Scientist: The target is a response regulator receiver protein from Hymenobacter: MELLLIEDNEHKSLRIQEFLNNALKNTKVTTASSVQAGLQKIRASAPDLILLDMSLPAFTYTNNDNGFQHSSYAGKDILEYLDSFEINIPVIVITAFTTFGEQKNALTLEELDSVFVKDYPEYYIGSVWYSSLEDGWKSKLLTLINSTQRENN

The starting binder is a 66-residue minibinder: QDREDRRISRELIERVAAGELSDEEAEAAKEVLKEIFAGSDNRRFFAVLIFVFEDEYAKARARRAQ

Predicted starting complex, target first:
């Protein structure tokens, strides 16, 4: 199984990778640190599953400024791309944020889950709240990953 | 409008990736994508699609040089 982890926080990325390497057999984890880098990886070699942070830069290089800053909702563009290009890859969101989007229209994590179930039902599996202070995300993440893989038994 | 813009953007990206656009056509396609970006309420997404187009165009050109 090939997993793509789209995450720009190096410490969170390494902690998730360590967990996955210990919990899953025959699994390769690749990483990308921006929406753009994630899409390059998807186009080069479609992964079996995407683990997606919502708070991402659009582009890897800060000097290649196109006017877009790091956003708590930029990860949505991965789901929109998969839907627009009809690329059937399951997506699990794993995020430390509890609010998403712009000021007056910001969503809670519960609201984000409801929107993604409605708008991306063929791609979106679920969301996991991550905290560096506890391990509760590990069992929920593994449950969601296993839900995508049960037919392979 | 947004649905039409996504359809056009996908078509242009897929055609350039397949090597189906001349350099003149690829440059014209970039201008179409920039117009879509400029008129869109979803500017971040279409900016990312412009980058995808440029990456695929560079790859297609590299393949021709091979």
């Amino acid at each position: 199984m090939e997993l793509l982890l789209i995450e720009d926080n190096e410490h969170k990325s390494l902690r998730i990778q360590e967990f996955l390497n210990n919990a899953l057999k025959n699994t390769k984890v690749t990483t990308a640190s921006s929406v753009q880098a994630g899409l390059q990886k998807i186009r080069a070699s479609a992964p079996d599953l995407i683990l997606l942070d919502m708070s991402l830069p659009a582009f890897t290089y800060t000097n290649n400024d196109n006017g877009f800053q790091h956003s708590s909702y930029a990860g949505k563009d991965i789901l929109e791309y998969l839907d627009s290009f009809e690329i059937n890859i399951p997506v699990i969101v794993i995020t430390a944020f509890t609010t998403f989007g712009e000021q007056k229209n910001a969503l809670t994590l519960e609201e984000l889950d409801s929107v993604f179930v409605k708008d991306y039902p063929e791609y979106y599996i679920g969301s996991v709240w991550y905290s560096s202070l506890e391990d509760g995300w590990k069992s929920k993440l593994l449950t969601l990953i296993n839900s995508t893989q049960r037919e392979n038994n | 409008q947004d649905r039409e813009d996504r359809r056009i953007s996908r078509e242009l990206i897929e055609r350039v990736a397949a090597g189906e656009l001349s350099d003149e056509e690829a440059e014209a396609a970039k201008e179409v994508l920039k117009e879509i970006f400029a008129g869109s309420d979803n500017r971040r997404f279409f900016a990312v699609l412009i980058f995808v187009f440029e990456d695929e165009y560079a790859k297609a050109r590299a393949r021709r040089a091979q």

Where do they meet?

Colleague: Binder helices 1 and 3 lie against a largely helical patch of the target. It offers hydrophobic side chains (V35, L39, F59, Y81, F85), acidic ones (D77, E80, E86) and the basic R43. All structures and effects here are computed, with outcomes scored on predicted interfaces and none confirmed by experiment.

Scientist: What does A47I+V48P do to the starting design?

Colleague: The predicted effect is strongly negative, and no reliable pose emerges. In helix 3, A47 grazes target F59 and V48 rests on target V35. Proline may disrupt that helix, though the two mutations cannot be separated.

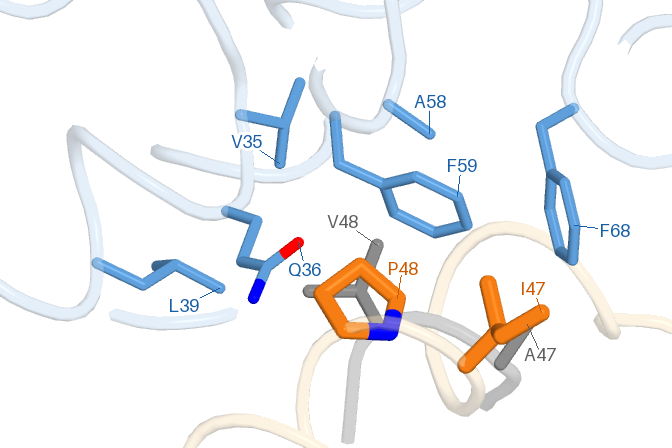
V48P and A47I near target V35, Q36 and F59, with old side chains gray, new ones orange and target residues blue. These views use one predicted model apiece and draw its polar contacts as dashes; a bond that most other predictions lack is treated as absent in the text.

Scientist: And R10A+E56Q?

Colleague: It is inferior by the score. R10 in helix 1 gives up a salt bridge to target E86 and a hydrogen bond to the backbone of S84. In helix 3, Q56 still touches target R43 but lacks glutamate's salt bridge. Either loss could matter.

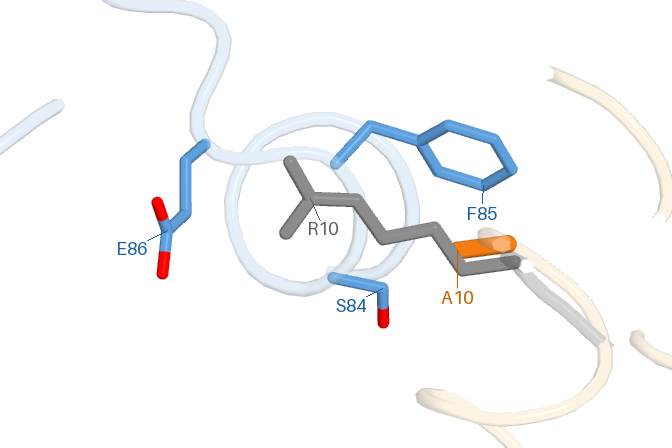
R10A beside target S84, F85 and E86.

Scientist: What about R10E alone?

Colleague: That is far inferior by the score. E10 keeps only the contact with target F85, and binder I13 loses its hold on that ring. An acid probably suits the neighborhood of target E86 poorly, despite new contacts elsewhere.

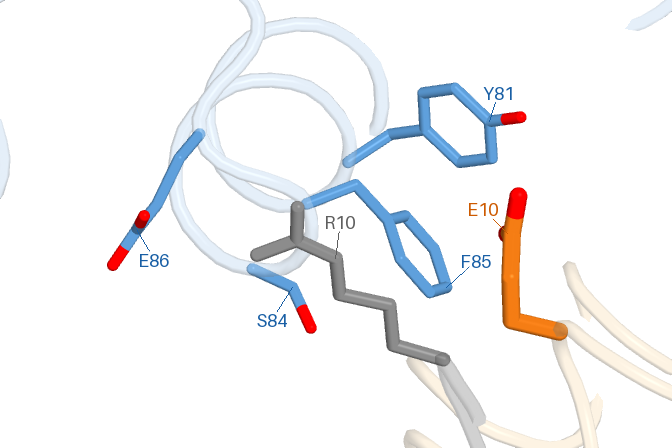
R10E with target Y81, S84, F85 and E86.

Scientist: How does F45K+F51Q fare?

Colleague: The predicted effect is sharply negative, leaving the pose uncertain. In the baseline, these helix 3 rings cover target D77, E80 and Y81 (F45) and F59 (F51). Flexible polar side chains presumably cannot replace that packing.

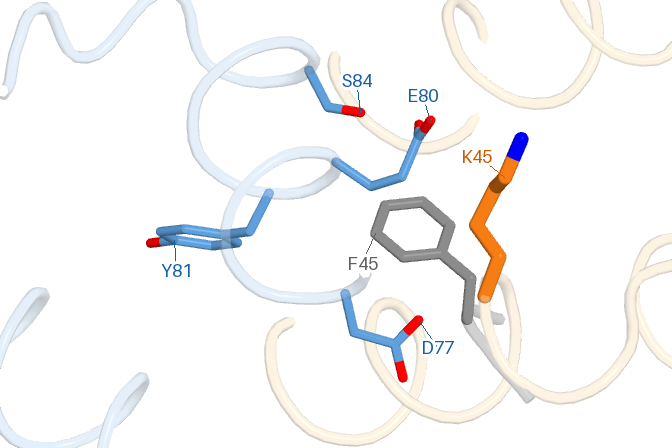
F45K with target D77, E80, Y81 and S84.

Scientist: Suppose the mutations are F37E+F45L.

Colleague: The variant is much inferior by the score. L45 retains target D77 but no longer reaches E80 or Y81, suggesting leucine is too small. Position 37 in helix 2 has no stable target contact either way, but its new charge could also contribute.

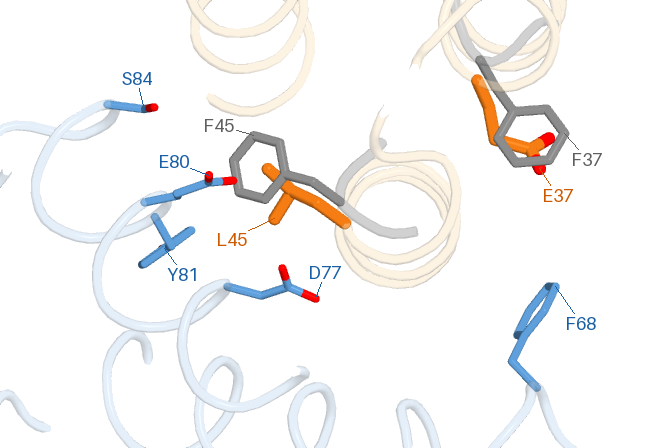
F45L and F37E with target F68, D77, E80 and Y81.

Scientist: What happens with F51W+V52L?

Colleague: This is superior by the score and becomes the baseline. W51 keeps target F59 and adds Q36 and Q40. L52 stays on target R43 but leaves L39, while binder L49 leaves Y81. The broader tryptophan ring plausibly helps, but neither mutation is tested alone.

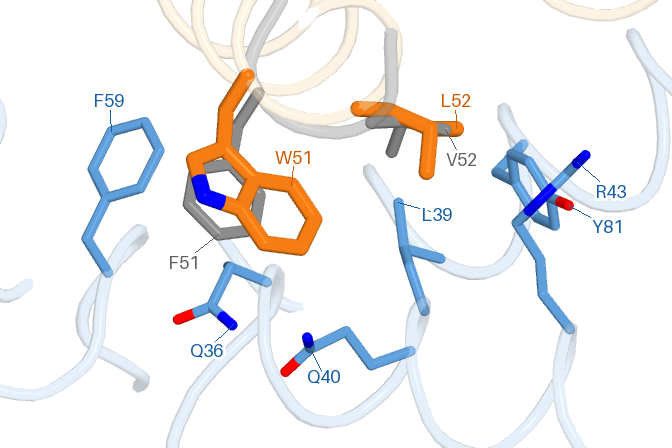
F51W and V52L among target Q36, L39, Q40, R43 and F59.

Scientist: And E14K?

Colleague: Its predicted effect is strongly negative. In the baseline, E14 on helix 1 forms a salt bridge with target R43 and lies against F85. Lysine does neither, probably because the arginine repels it.

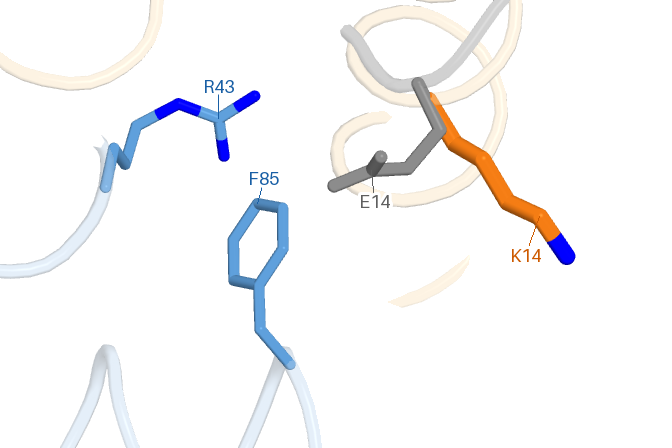
E14K near target R43 and F85.

Scientist: How about R44L?

Colleague: By the score, it is far inferior. R44 in helix 3 lies along target F68 and A74 and pairs with D77, whereas leucine touches only A58. Binder F37 and A47 also lose target F68, so the arginine seems to supply both charge and support for nearby packing.

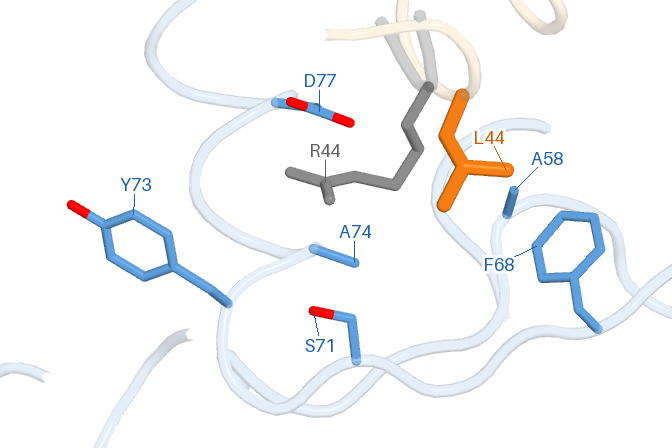
R44L with target A58, F68, A74 and D77.

Scientist: What does K30L change?

Colleague: The predicted effect is essentially neutral, so the baseline stays. This helix 2 position has no consistent target contact with either residue. Binder R10 loses its hydrogen bond to target S84 at no evident cost.

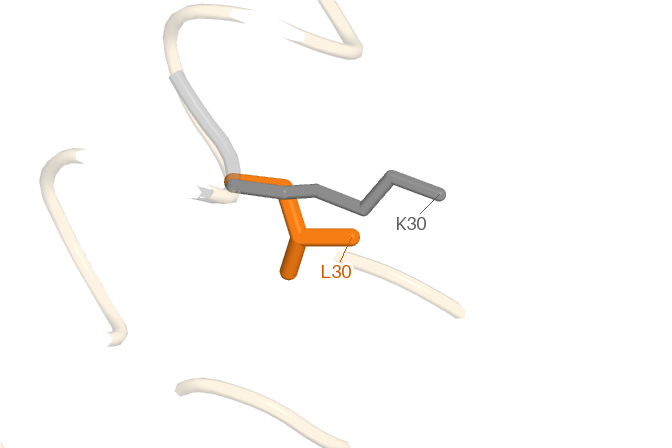
K30L, with no target residue close enough to be drawn.

Scientist: And V48L?

Colleague: The predicted effect is positive, and L48 joins the baseline. It keeps valine's contacts with target V35 and F59 and adds Q36 and D77. The longer side chain appears to fill the space better, although the R10 hydrogen bond to target S84 disappears here too.

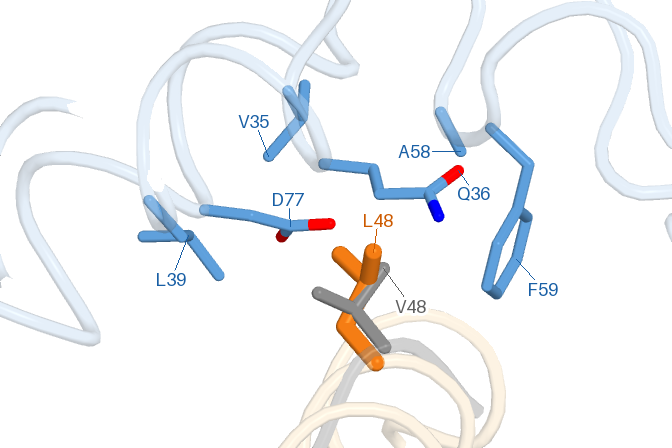
V48L among target V35, Q36, F59 and D77.

Scientist: Where does A47T+E56K land?

Colleague: It is far inferior by the score, with no dependable pose. Threonine may crowd target F59 where alanine fits, and lysine replaces the acidic partner of target R43 with a like charge. Their shares are unknown.

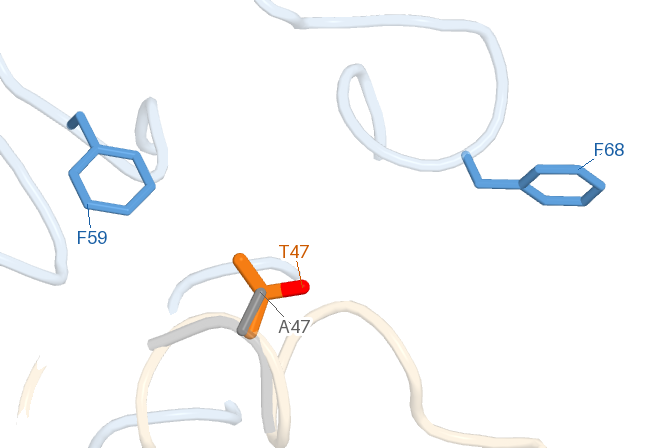
A47T beside target F59 and F68.

Scientist: What about D2Y+F53H?

Colleague: The pair is superior by the score and carries forward. In helix 1, D2 puts a negative charge near target E80, while Y2 rests against E80 and hydrogen-bonds to it. That may outweigh lost packing of binder R6 on E80 and W51 on target F59. Position 53 in helix 3 makes no lasting target contact, but a contribution from histidine cannot be excluded.

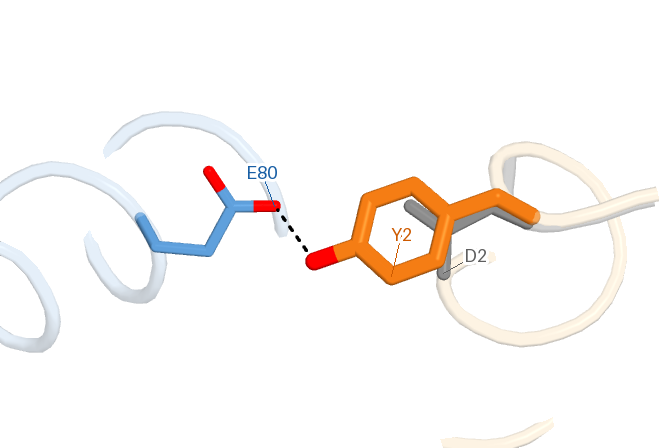
D2Y beside target E80.

Scientist: How does R10Y+N42Q do?

Colleague: Here the predicted effect is heavily negative, and the pose is unresolved. Baseline R10 hydrogen-bonds to the backbone of target F85 and pairs with E86, a salt bridge tyrosine cannot make. The binder's loop residue N42 only brushes target K76, making position 10 the likelier cause.

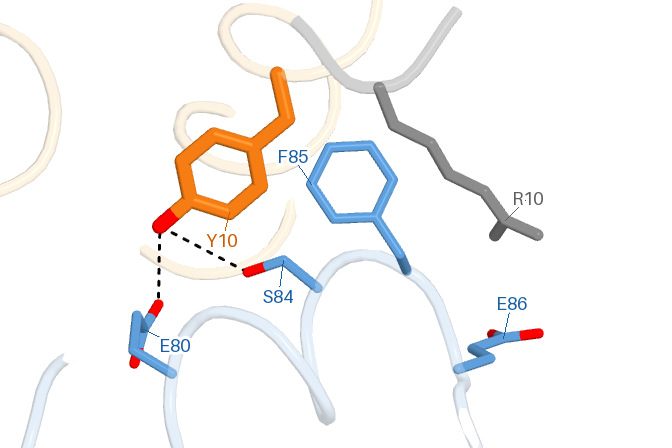
R10Y with target E80, S84, F85 and E86.

Scientist: And F45L+E56S?

Colleague: It is much inferior by the score, without a trustworthy pose. The mutations remove the ring over target D77, E80 and Y81 and the charge paired with target R43. Both trials containing F45L fare badly, though neither isolates it.

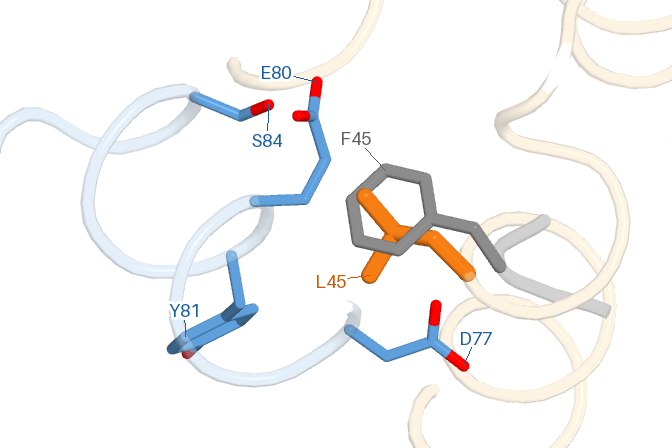
F45L with target D77, E80, Y81 and S84.

Scientist: What comes of L49N+E56D?

Colleague: A large negative predicted effect, with no credible pose. L49 in helix 3 meets target F85, a poor partner for polar asparagine. Aspartate preserves the charge at 56 but may be too short for target R43. Either could be responsible.

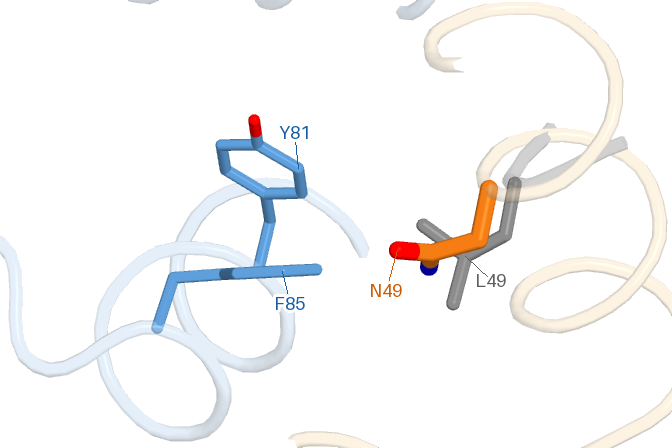
L49N near target Y81 and F85.

Scientist: And the trial with R10Y+A47K?

Colleague: That variant is far inferior by the score and cannot be placed reliably. Again the bridge to target E86 becomes impossible, while a long charged lysine replaces the alanine tucked against target F59 and F68. Both look unfavorable.

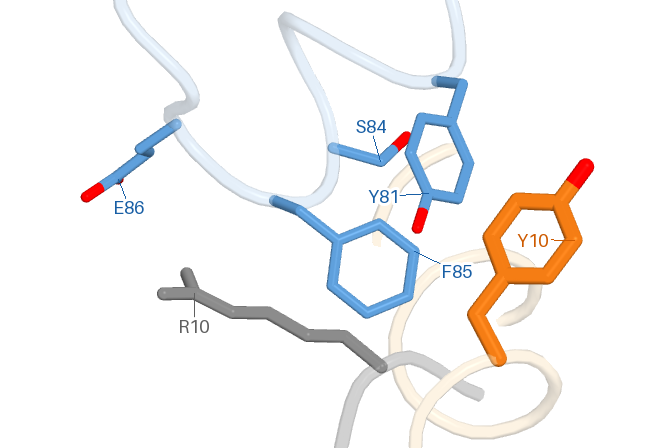
R10Y with target Y81, S84, F85 and E86.

Scientist: What about E14M+R44L?

Colleague: The predicted effect is strongly negative, and the pose is in doubt. Hydrophobic side chains replace the salt-bridge partners of target R43 and D77. R44L is already costly alone, so this says little about methionine.

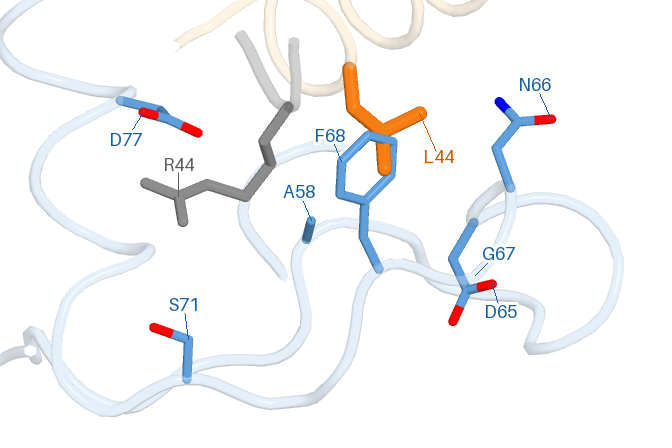
R44L, with the variant laid onto the earlier design's pose, near target A58, F68 and D77.

Scientist: How does R10N+D55S compare?

Colleague: It is inferior by the score. N10 touches target F85 and hydrogen-bonds to the backbone of S84 but loses E86, and binder R6 loses its hydrogen bond to S84. In helix 3, S55 gives up only a glancing contact with target Q40. The missing salt bridge is the likelier explanation.

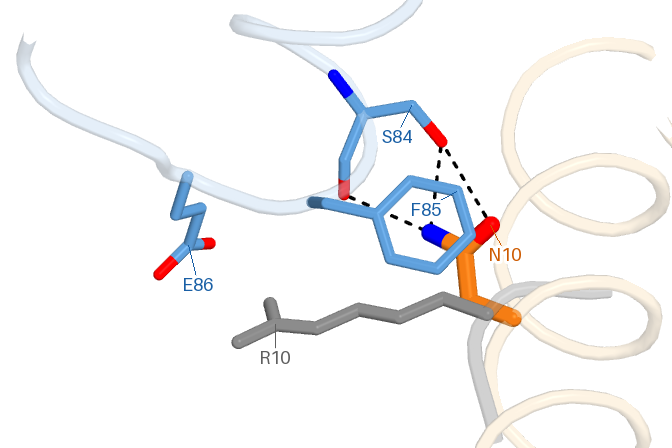
R10N beside target S84, F85 and E86.

Scientist: And F37L+L48W?

Colleague: The predicted effect is steeply negative. W48 adds target L39, A58 and F68 and a hydrogen bond to D77, so its own contacts do not explain the result. However, binder positions 37 and 43 lose target F68, and binder R44 loses A58 and A74. Tryptophan may crowd its neighbors, or the ring at 37 may be missed.

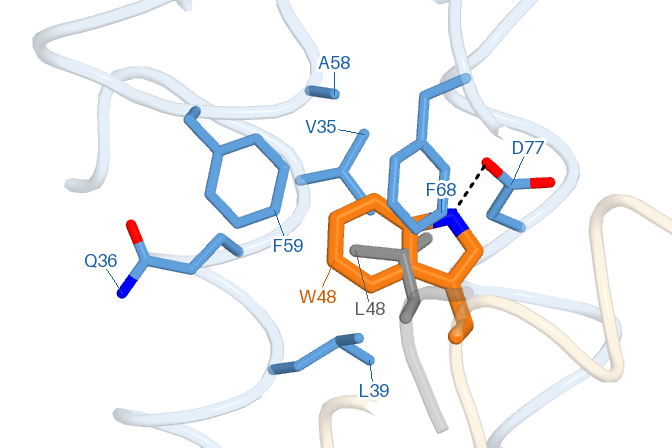
L48W among target V35, Q36, L39, A58, F59, F68 and D77.

Scientist: Which design is best overall?

Colleague: The one carrying D2Y+V48L+F51W+V52L+F53H, which is far superior to the start by the score and has a confidently predicted interface: QYREDRRISRELIERVAAGELSDEEAEAAKEVLKEIFAGSDNRRFFALLIWLHEDEYAKARARRAQ

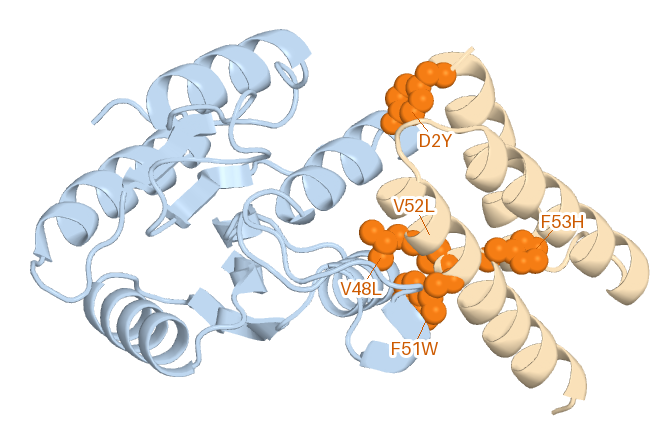
The whole final complex, with the target pale blue, the binder pale orange and side chains that differ from the start as orange spheres.

Scientist: So what does this target want from a binder?

Colleague: The predictions favor hydrophobic packing along helix 3, bordered by complementary charges. Single mutations give the clearest evidence: binder R10 for target E86, E14 for target R43, R44 for target D77, and leucine over valine at 48, against target V35, Q36, F59 and D77.

Combined mutations suggest more tentatively that the binder needs an aromatic ring at 45 over target Y81, a small residue at 47 beside target F59 and F68, a hydrophobic one at 49 on target F85, and glutamate at 56 for target R43. They also favor W51 against target Q36 and Q40, paired with L52, and tyrosine over aspartate at 2, facing target E80.

The predictions argue against reversing or removing the paired charges, putting proline in helix 3 and making its packing residues polar. Extra bulk at 47, or beyond leucine at 48, also looks risky, since more contacts need not mean a better predicted interface.